Minibinder variants against a clostridial alkaline-shock protein

The target is the alkaline-shock protein from Clostridia, possibly a single domain of it.

Target sequence: MENNNNLGQVKISNDVIVTIAGLAALEVEGVETITSLTDKLLKNNGVKIQIEDGKVTLDVVITVEYGMSIPDVSSKVQENVKNTVETMTGLEVSQVNIQVQEISFKKEREEKELAKQAKKEEAKLAKQAKKEEARQTTK

Starting binder: GNYPFPEPIRVDLEGDLEDIRLVRDQLLESIKYLPEGVTYTMEFVPKGKRARLVADFYRPPEENN

Predicted structure:
């Protein structure tokens, strides 16, 4: 194992490396927070680490905001995770495997709520117009 | 733009059919703007009122320009 002189530090800091990777993923625009209910129930930060021959492989599961380019966001996550982990740990990152397992519709939900409010206002105005029409056609 | 690693980027989603259909349509639009040489696979599998979408995006091979 090429990490023998750092073996204890690598084992002790695996949780730190995972945390660094998760934070780096969240820095990318369009990546949602990993603290969803599913993540809490699974006690899982969406990052798994494997170290082989002093090289780090990271499996990163992300949630991407609807409307973002999934390939672009995912590629930026790969780059930022690699750069951040290598900078902070000195280890070589050989793989960052991205899996998008969830899409956030937070903006879609906001748009639906605004449309719902607009539809309610349209119905209110239509009701007023119908009431006025009835007054004018009283014969 | 940047695909720094040889392994593909994987999209593996399951959810409400209408939601996953919207995501598929958005992903198809994004594919039009992939960097040259990036290839992909995509499978959309509806199952009643739910669906699964699996897509992989591969960077160009460095050895075979």
């Amino acid at each position: 194992m090429e990490n023998n002189n750092n073996l204890g530090q690598v084992k002790i800091s695996n949780d730190v490396i995972v945390t660094i990777a998760g934070l780096a993923a969240l820095e990318v625009e369009g990546v949602e927070t990993i603290t969803s209910l599913t993540d809490k129930l699974l006690k899982n930060n969406g990052v798994k680490i494997q170290i082989e021959d002093g090289k780090v492989t990271l499996d990163v599961v992300i949630t991407v905001e609807y409307g973002m380019s999934i390939p672009d966001v995912s590629s930026k996550v790969q780059e930022n995770v690699k750069n951040t982990v290598e900078t902070m740990t000195g280890l070589e990152v050989s793989q960052v495997n991205i899996q998008v397992q969830e899409i956030s519709f937070k903006k879609e939900r906001e748009e639906k709520e605004l449309a719902k409010q607009a539809k309610k206002e349209e119905a209110k105005l239509a009701k007023q117009a119908k009431k006025e029409e009835a007054r004018q056609t009283t014969k | 733009g940047n695909y720094p690693f040889p392994e593909p980027i994987r999209v593996d989603l399951e959810g409400d059919l209408e939601d996953i259909r919207l995501v598929r349509d958005q992903l198809l639009e994004s594919i039009k703007y992939l960097p040259e040489g990036v290839t992909y696979t995509m499978e959309f599998v509806p199952k009643g009122k739910r669906a699964r979408l699996v897509a992989d995006f591969y960077r160009p091979p460095e050895e075979n320009n």

All structures and binding effects described here are computed predictions, not measurements.

F5M replaces a binder loop phenylalanine that lies against target Q78, K82 and V93 through V96. The variant comes out level with the start in the prediction and is not kept. Methionine only grazes target Q95, and binder residues 2 to 4 lose contacts too, suggesting that this loop contributes little.

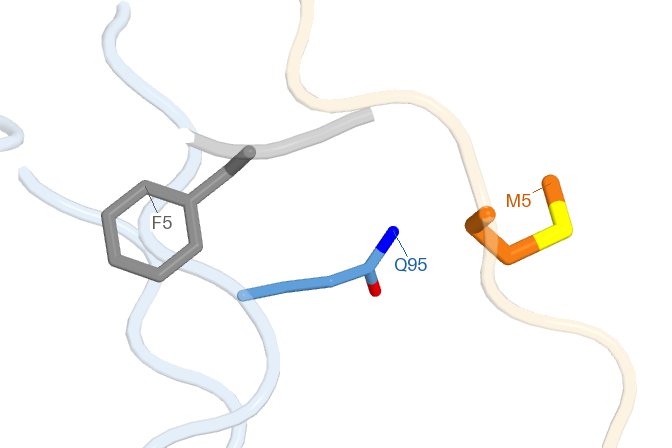
F5M near target Q95, with the old binder overlaid on the new pose, the old side chain gray, the new one orange and the target blue. In every panel, a dashed line is a polar contact in that particular model; the text counts only contacts that most of the models share.

L13G removes a binder strand side chain that rests on target V100, Q101, E102 and I103. The calculation strongly disfavors it. No reliable binding arrangement emerges, perhaps because glycine both gives up hydrophobic contact and loosens the strand.

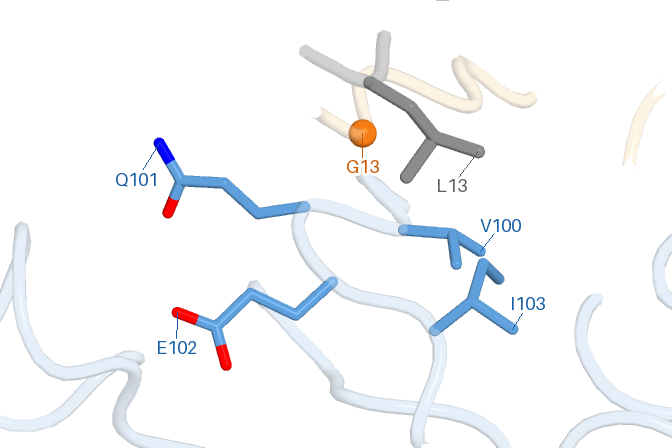
L13G beside target V100, Q101, E102 and I103.

R10A+L13F+L27Y changes that same leucine, an arginine whose backbone pairs with target I98 and V100, and a helix leucine touching target I70 and P71. This variant falls far behind in the prediction and cannot be placed with confidence. The larger rings may not fit, though no single substitution can be blamed.

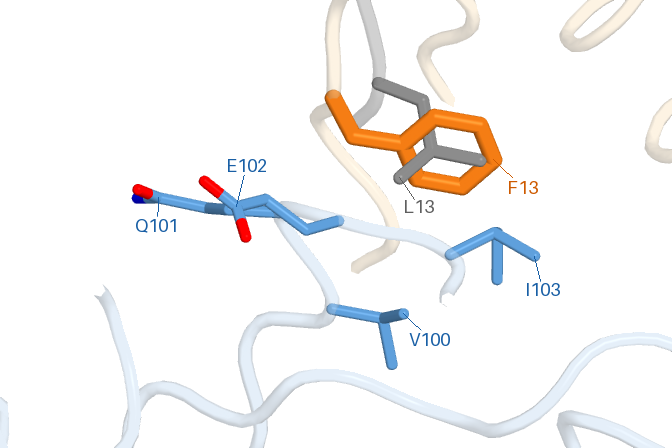
L13F with target V100 through I103.

F5D+R10I+D19H alters the binder's loop phenylalanine, its strand arginine and a helix aspartate next to target F105. It is inferior by the score. Binder I10 keeps the backbone pairing and reaches target Q99, H19 still meets target F105, and D5 sheds most of the loop's contacts. F5M tolerates a similar loss, so the contacts leave the cause unclear.

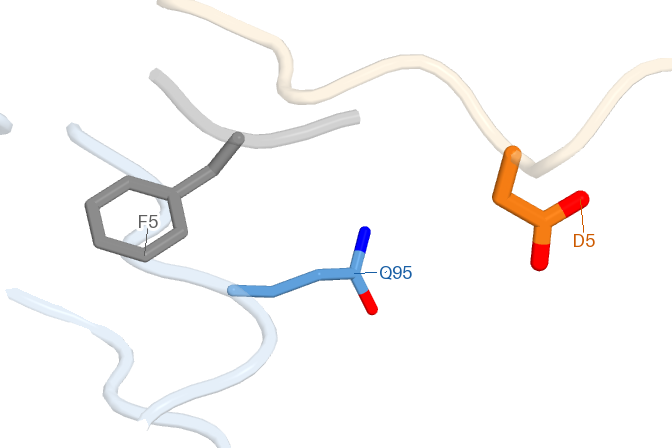
F5D near target Q95, with the old binder overlaid on the new pose.

F5Y+L13E+L34F changes binder F5 and L13 along with a loop leucine touching target P71. The calculation heavily disfavors the combination and finds no convincing complex. A charge beside target V100 and I103 is a plausible cause, but its effect is not isolated.

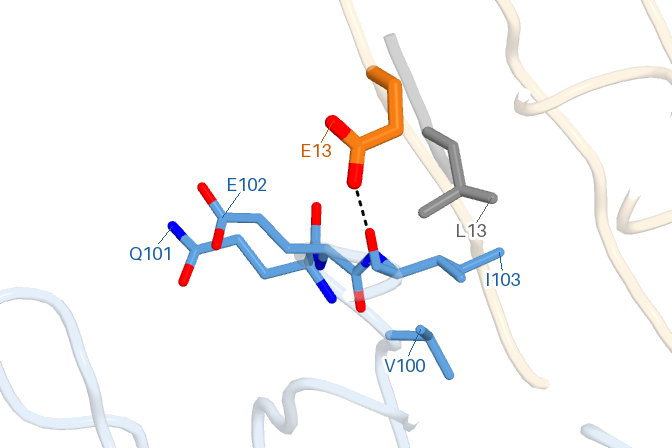
L13E with target V100 through I103.

V11D replaces the binder strand valine that sits against target V100. The variant is far inferior by the score. Its placement is uncertain, probably because aspartate is costly to bury and poorly suited to a strand.

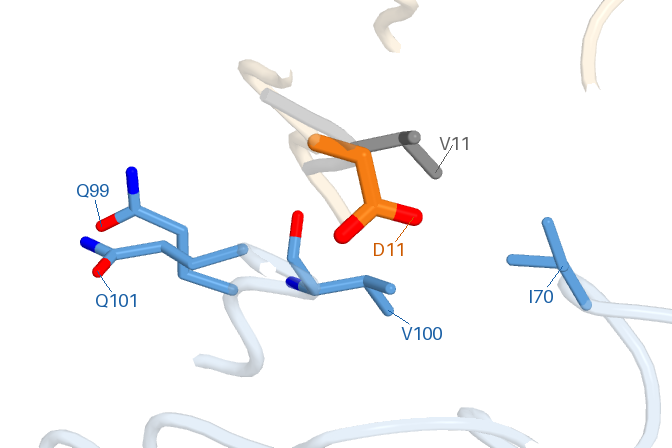
V11D overlaid on the earlier pose, near target I70, Q99, V100 and Q101.

L22R exchanges a binder helix leucine in contact with target Y66. It comes out ahead in the prediction and replaces the start as the working design. Arginine still touches target Y66, reaches F105 and forms a salt bridge with E108. Its long stem likely preserves the nonpolar contact while its tip finds a complementary charge.

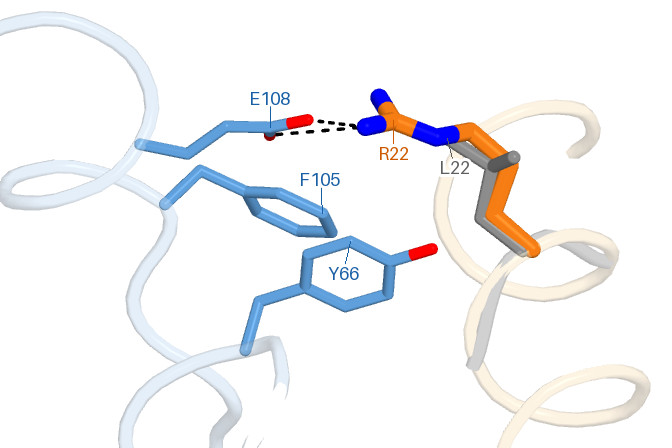
L22R with target Y66, F105 and E108.

D19I swaps the binder aspartate beside target F105. The calculation disfavors it relative to the working design. Isoleucine touches the same ring, so the contacts do not explain the decline.

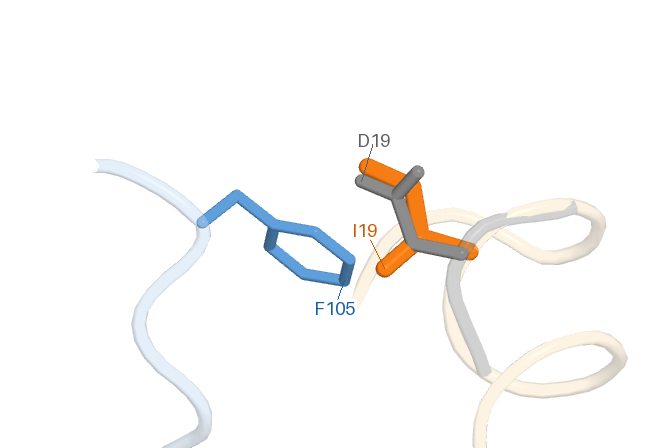
D19I next to target F105.

S30Q lengthens a binder helix residue that touches target P71. The variant is superior by the score and becomes the working design. Glutamine hydrogen bonds to the backbone of target M68 and I70 while lying against S69 and P71. Its extra reach apparently satisfies backbone groups too distant for serine.

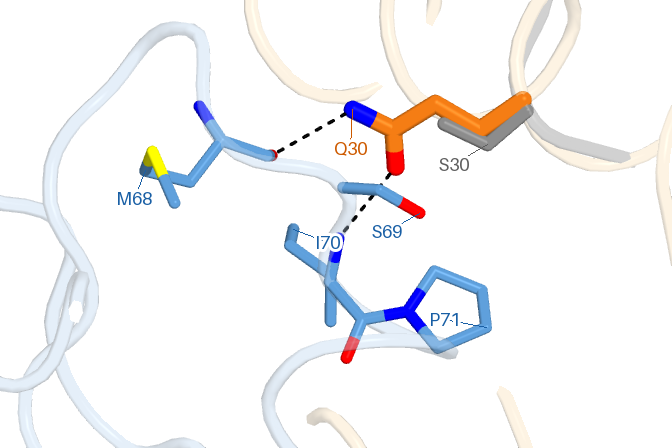
S30Q with target M68, S69, I70 and P71.

P8T replaces a binder strand proline that only brushes target I98. The prediction is essentially unchanged, and the working design stays. Threonine pairs with the backbone of target I98 and hydrogen bonds to Q78 and N97. These bonds may do little more than replace bonds to water.

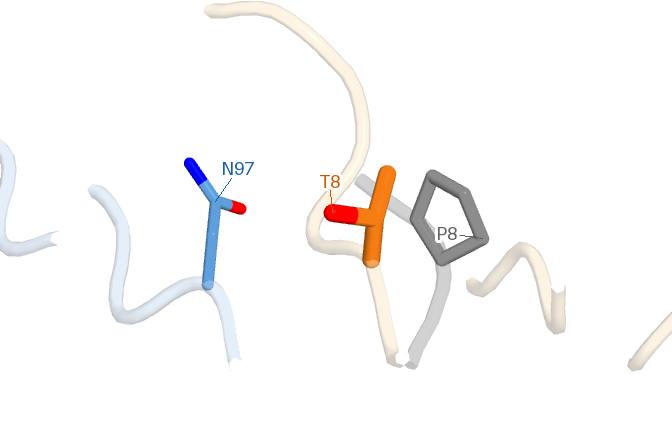
P8T beside target N97.

R10T changes the binder arginine whose backbone pairs with target I98 and V100. It ties by the score and is set aside. Threonine retains the pairing and adds contact with target Q99, suggesting that the backbone matters most here.

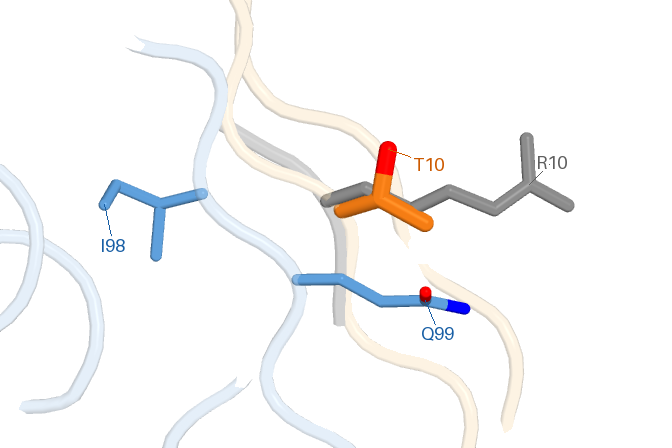
R10T with target I98 and Q99.

R22L+Q30E+T39L involves three binder sites. R22 contacts target Y66, F105 and E108, close to the like-charged K112. Q30 bonds to the backbone of target M68 and I70, and T39 has no lasting target contact. The variant comes out behind in the prediction. Binder L22 retains only target Y66, E30 bonds to target S69 and I70 but loses M68, and L39 stays off the interface. Losing the salt bridge and glutamine's hydrogen bond donor could each contribute.

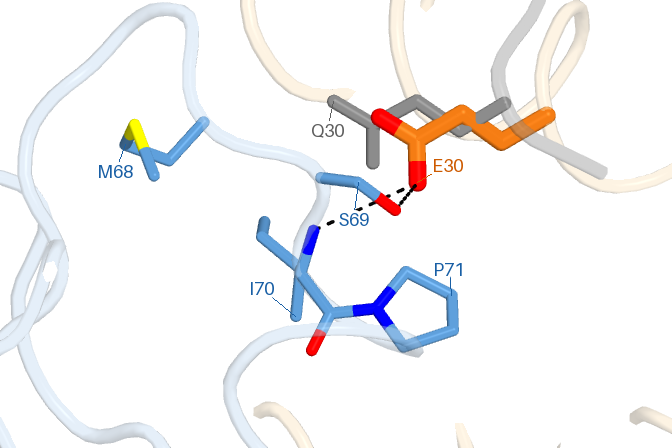
Q30E with target M68 through P71.

R10Q puts a neutral amide at the binder position paired with target I98 and V100. The calculation has no preference, so arginine stays. Glutamine preserves the pairing and touches target Q99, implying that the positive charge is dispensable.

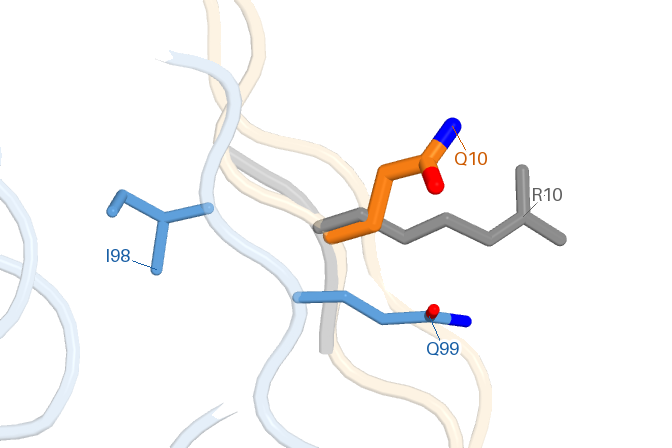
R10Q with target I98 and Q99.

R10K gives the same backbone-paired position a different positive side chain. This variant also draws level in the prediction and is not adopted. Lysine makes the same contacts as glutamine, consistent with a tolerant site.

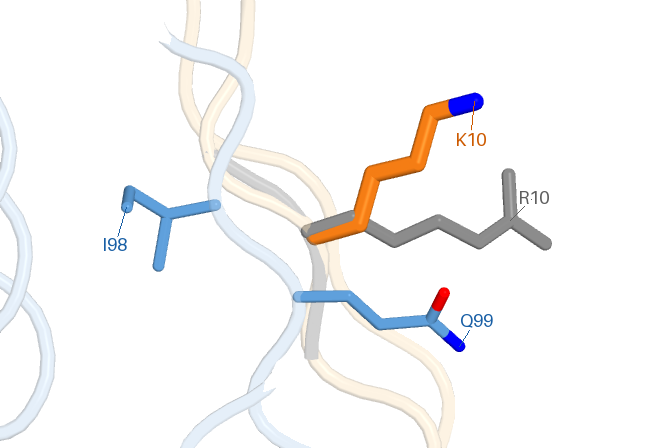
R10K with target I98 and Q99.

Q26L replaces a binder helix glutamine that lies against target Y66 and G67 and bonds to the G67 backbone. The two designs are comparable by the score, and glutamine is retained. Leucine touches both residues without the hydrogen bond, so that bond seems either minor or offset by nonpolar contact.

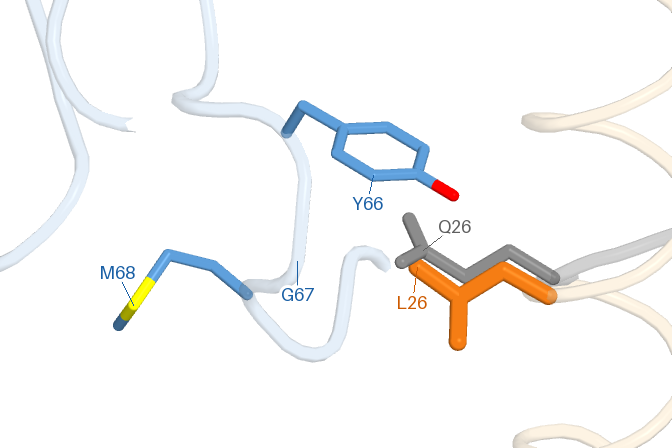
Q26L near target Y66, G67 and M68.

P8T+E14I+P60E changes the binder proline that skims target I98, plus a strand and a loop residue with no persistent target contact. The calculation favors this variant, which becomes the working design. Binder T8 again bonds to target Q78, N97 and I98, while binder I14 and E60 stay off the interface. Since P8T alone is neutral, the gain seems to need one or both partners, possibly through effects on the binder's fold.

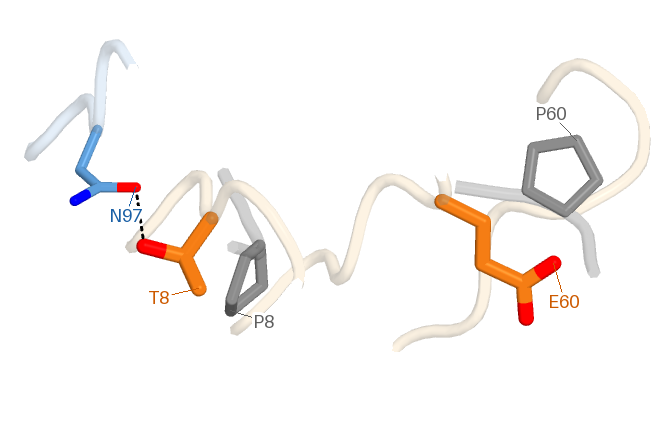
P8T and P60E, with target N97.

T8F+I9V+V11L alters the binder strand where T8 bonds to target Q78, N97 and I98, I9 touches target S74, Q78 and I98, and V11 meets target V100. The result is inferior by the score. Binder F8 keeps its backbone pairing but loses the other hydrogen bonds, V9 loses target Q78, and L11 gains target I70. Binder L13 also slips off target V100. The strand may fit less well overall, with no one substitution singled out.

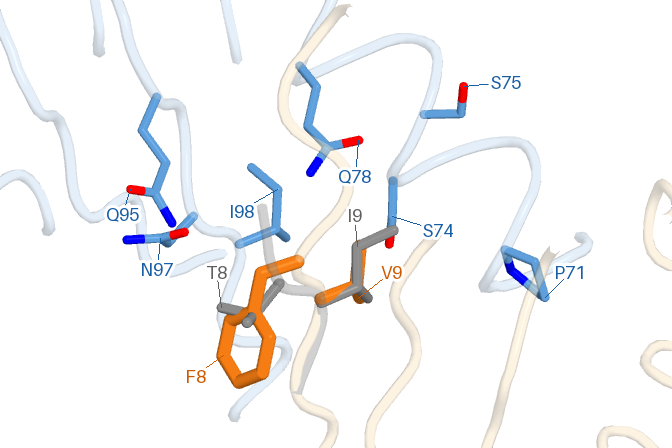
T8F and I9V among target P71, S74, S75, Q78, Q95, N97 and I98.

G1S+R10T+I31V changes the binder arginine paired with target I98 and V100, plus a loop and a helix residue lacking stable target contact. It comes out even in the prediction and is not kept. The pairing survives, and the lost contacts of binder F5 with target Q95 and binder I9 with target I98 appear to cost little.

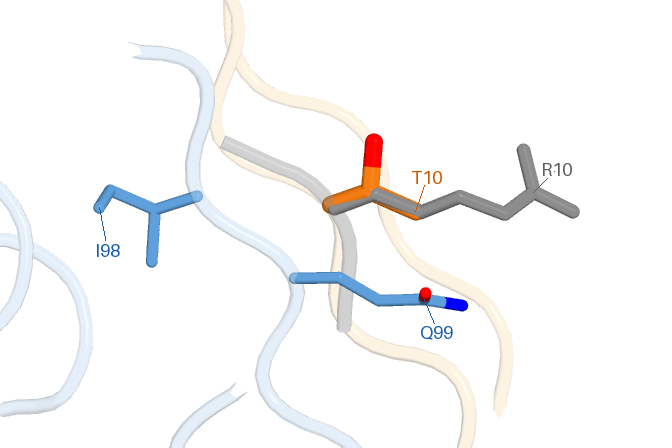
R10T beside target I98 and Q99.

E7P replaces a binder strand glutamate that touches target Q78 and V96 and bonds to the V96 backbone. The calculation is indifferent, and the working design stands. Proline makes no sustained target contact and nearby binder residues lose some of theirs, suggesting that this end of the strand is peripheral.

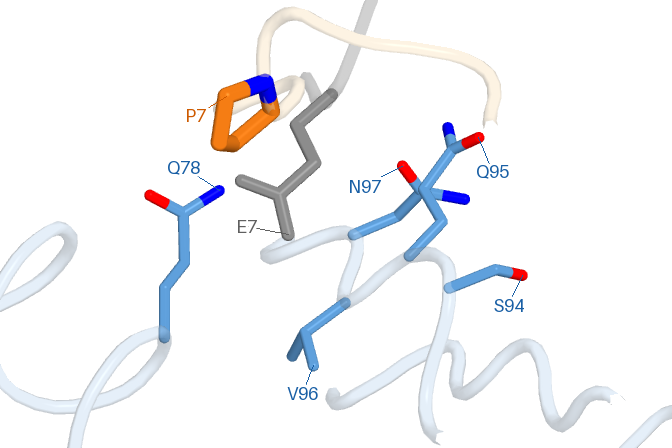
E7P near target Q78 and S94 through N97.

The best design overall carries P8T+E14I+L22R+S30Q+P60E. It comes out far ahead of the start in the prediction, with a confidently modelled interface.

Final binder: GNYPFPETIRVDLIGDLEDIRRVRDQLLEQIKYLPEGVTYTMEFVPKGKRARLVADFYREPEENN

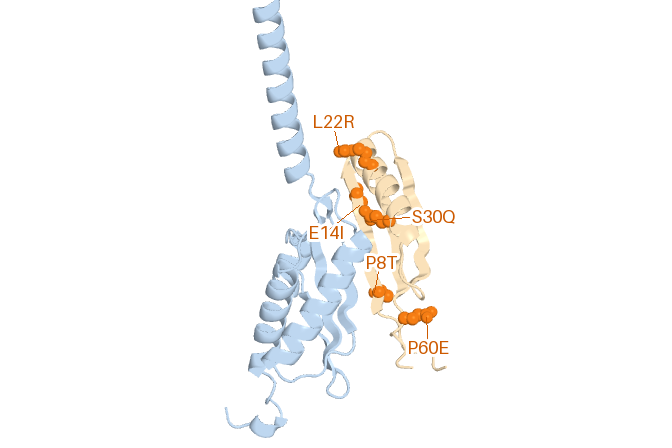
The final complex, with the target pale blue, the binder pale orange and side chains that differ from the start as orange spheres.

The predictions favor a binder strand whose backbone at positions 8, 10 and 12 pairs with target I98 and V100, with aliphatic V11 and L13 covering the target stretch from V100 to I103. On the binder helix, they favor a long positive side chain at 22, reaching target Y66, F105 and E108, and glutamine at 30, bonding to the backbone of target M68 and I70. Binder V23 adds nonpolar contact with target Y66 and I103, and binder L27, L34 and F57 gather around target P71, though none is tested alone. Threonine at 8 is favored only in company with E14I+P60E.

Binder positions 5, 7, 10 and 26 accept some substitutions with little predicted effect. The calculations argue against glycine at 13, aspartate at 11 and isoleucine at 19, and, less directly, against an aromatic or acidic residue at 13. Extra hydrogen bonds alone do not guarantee better predicted binding.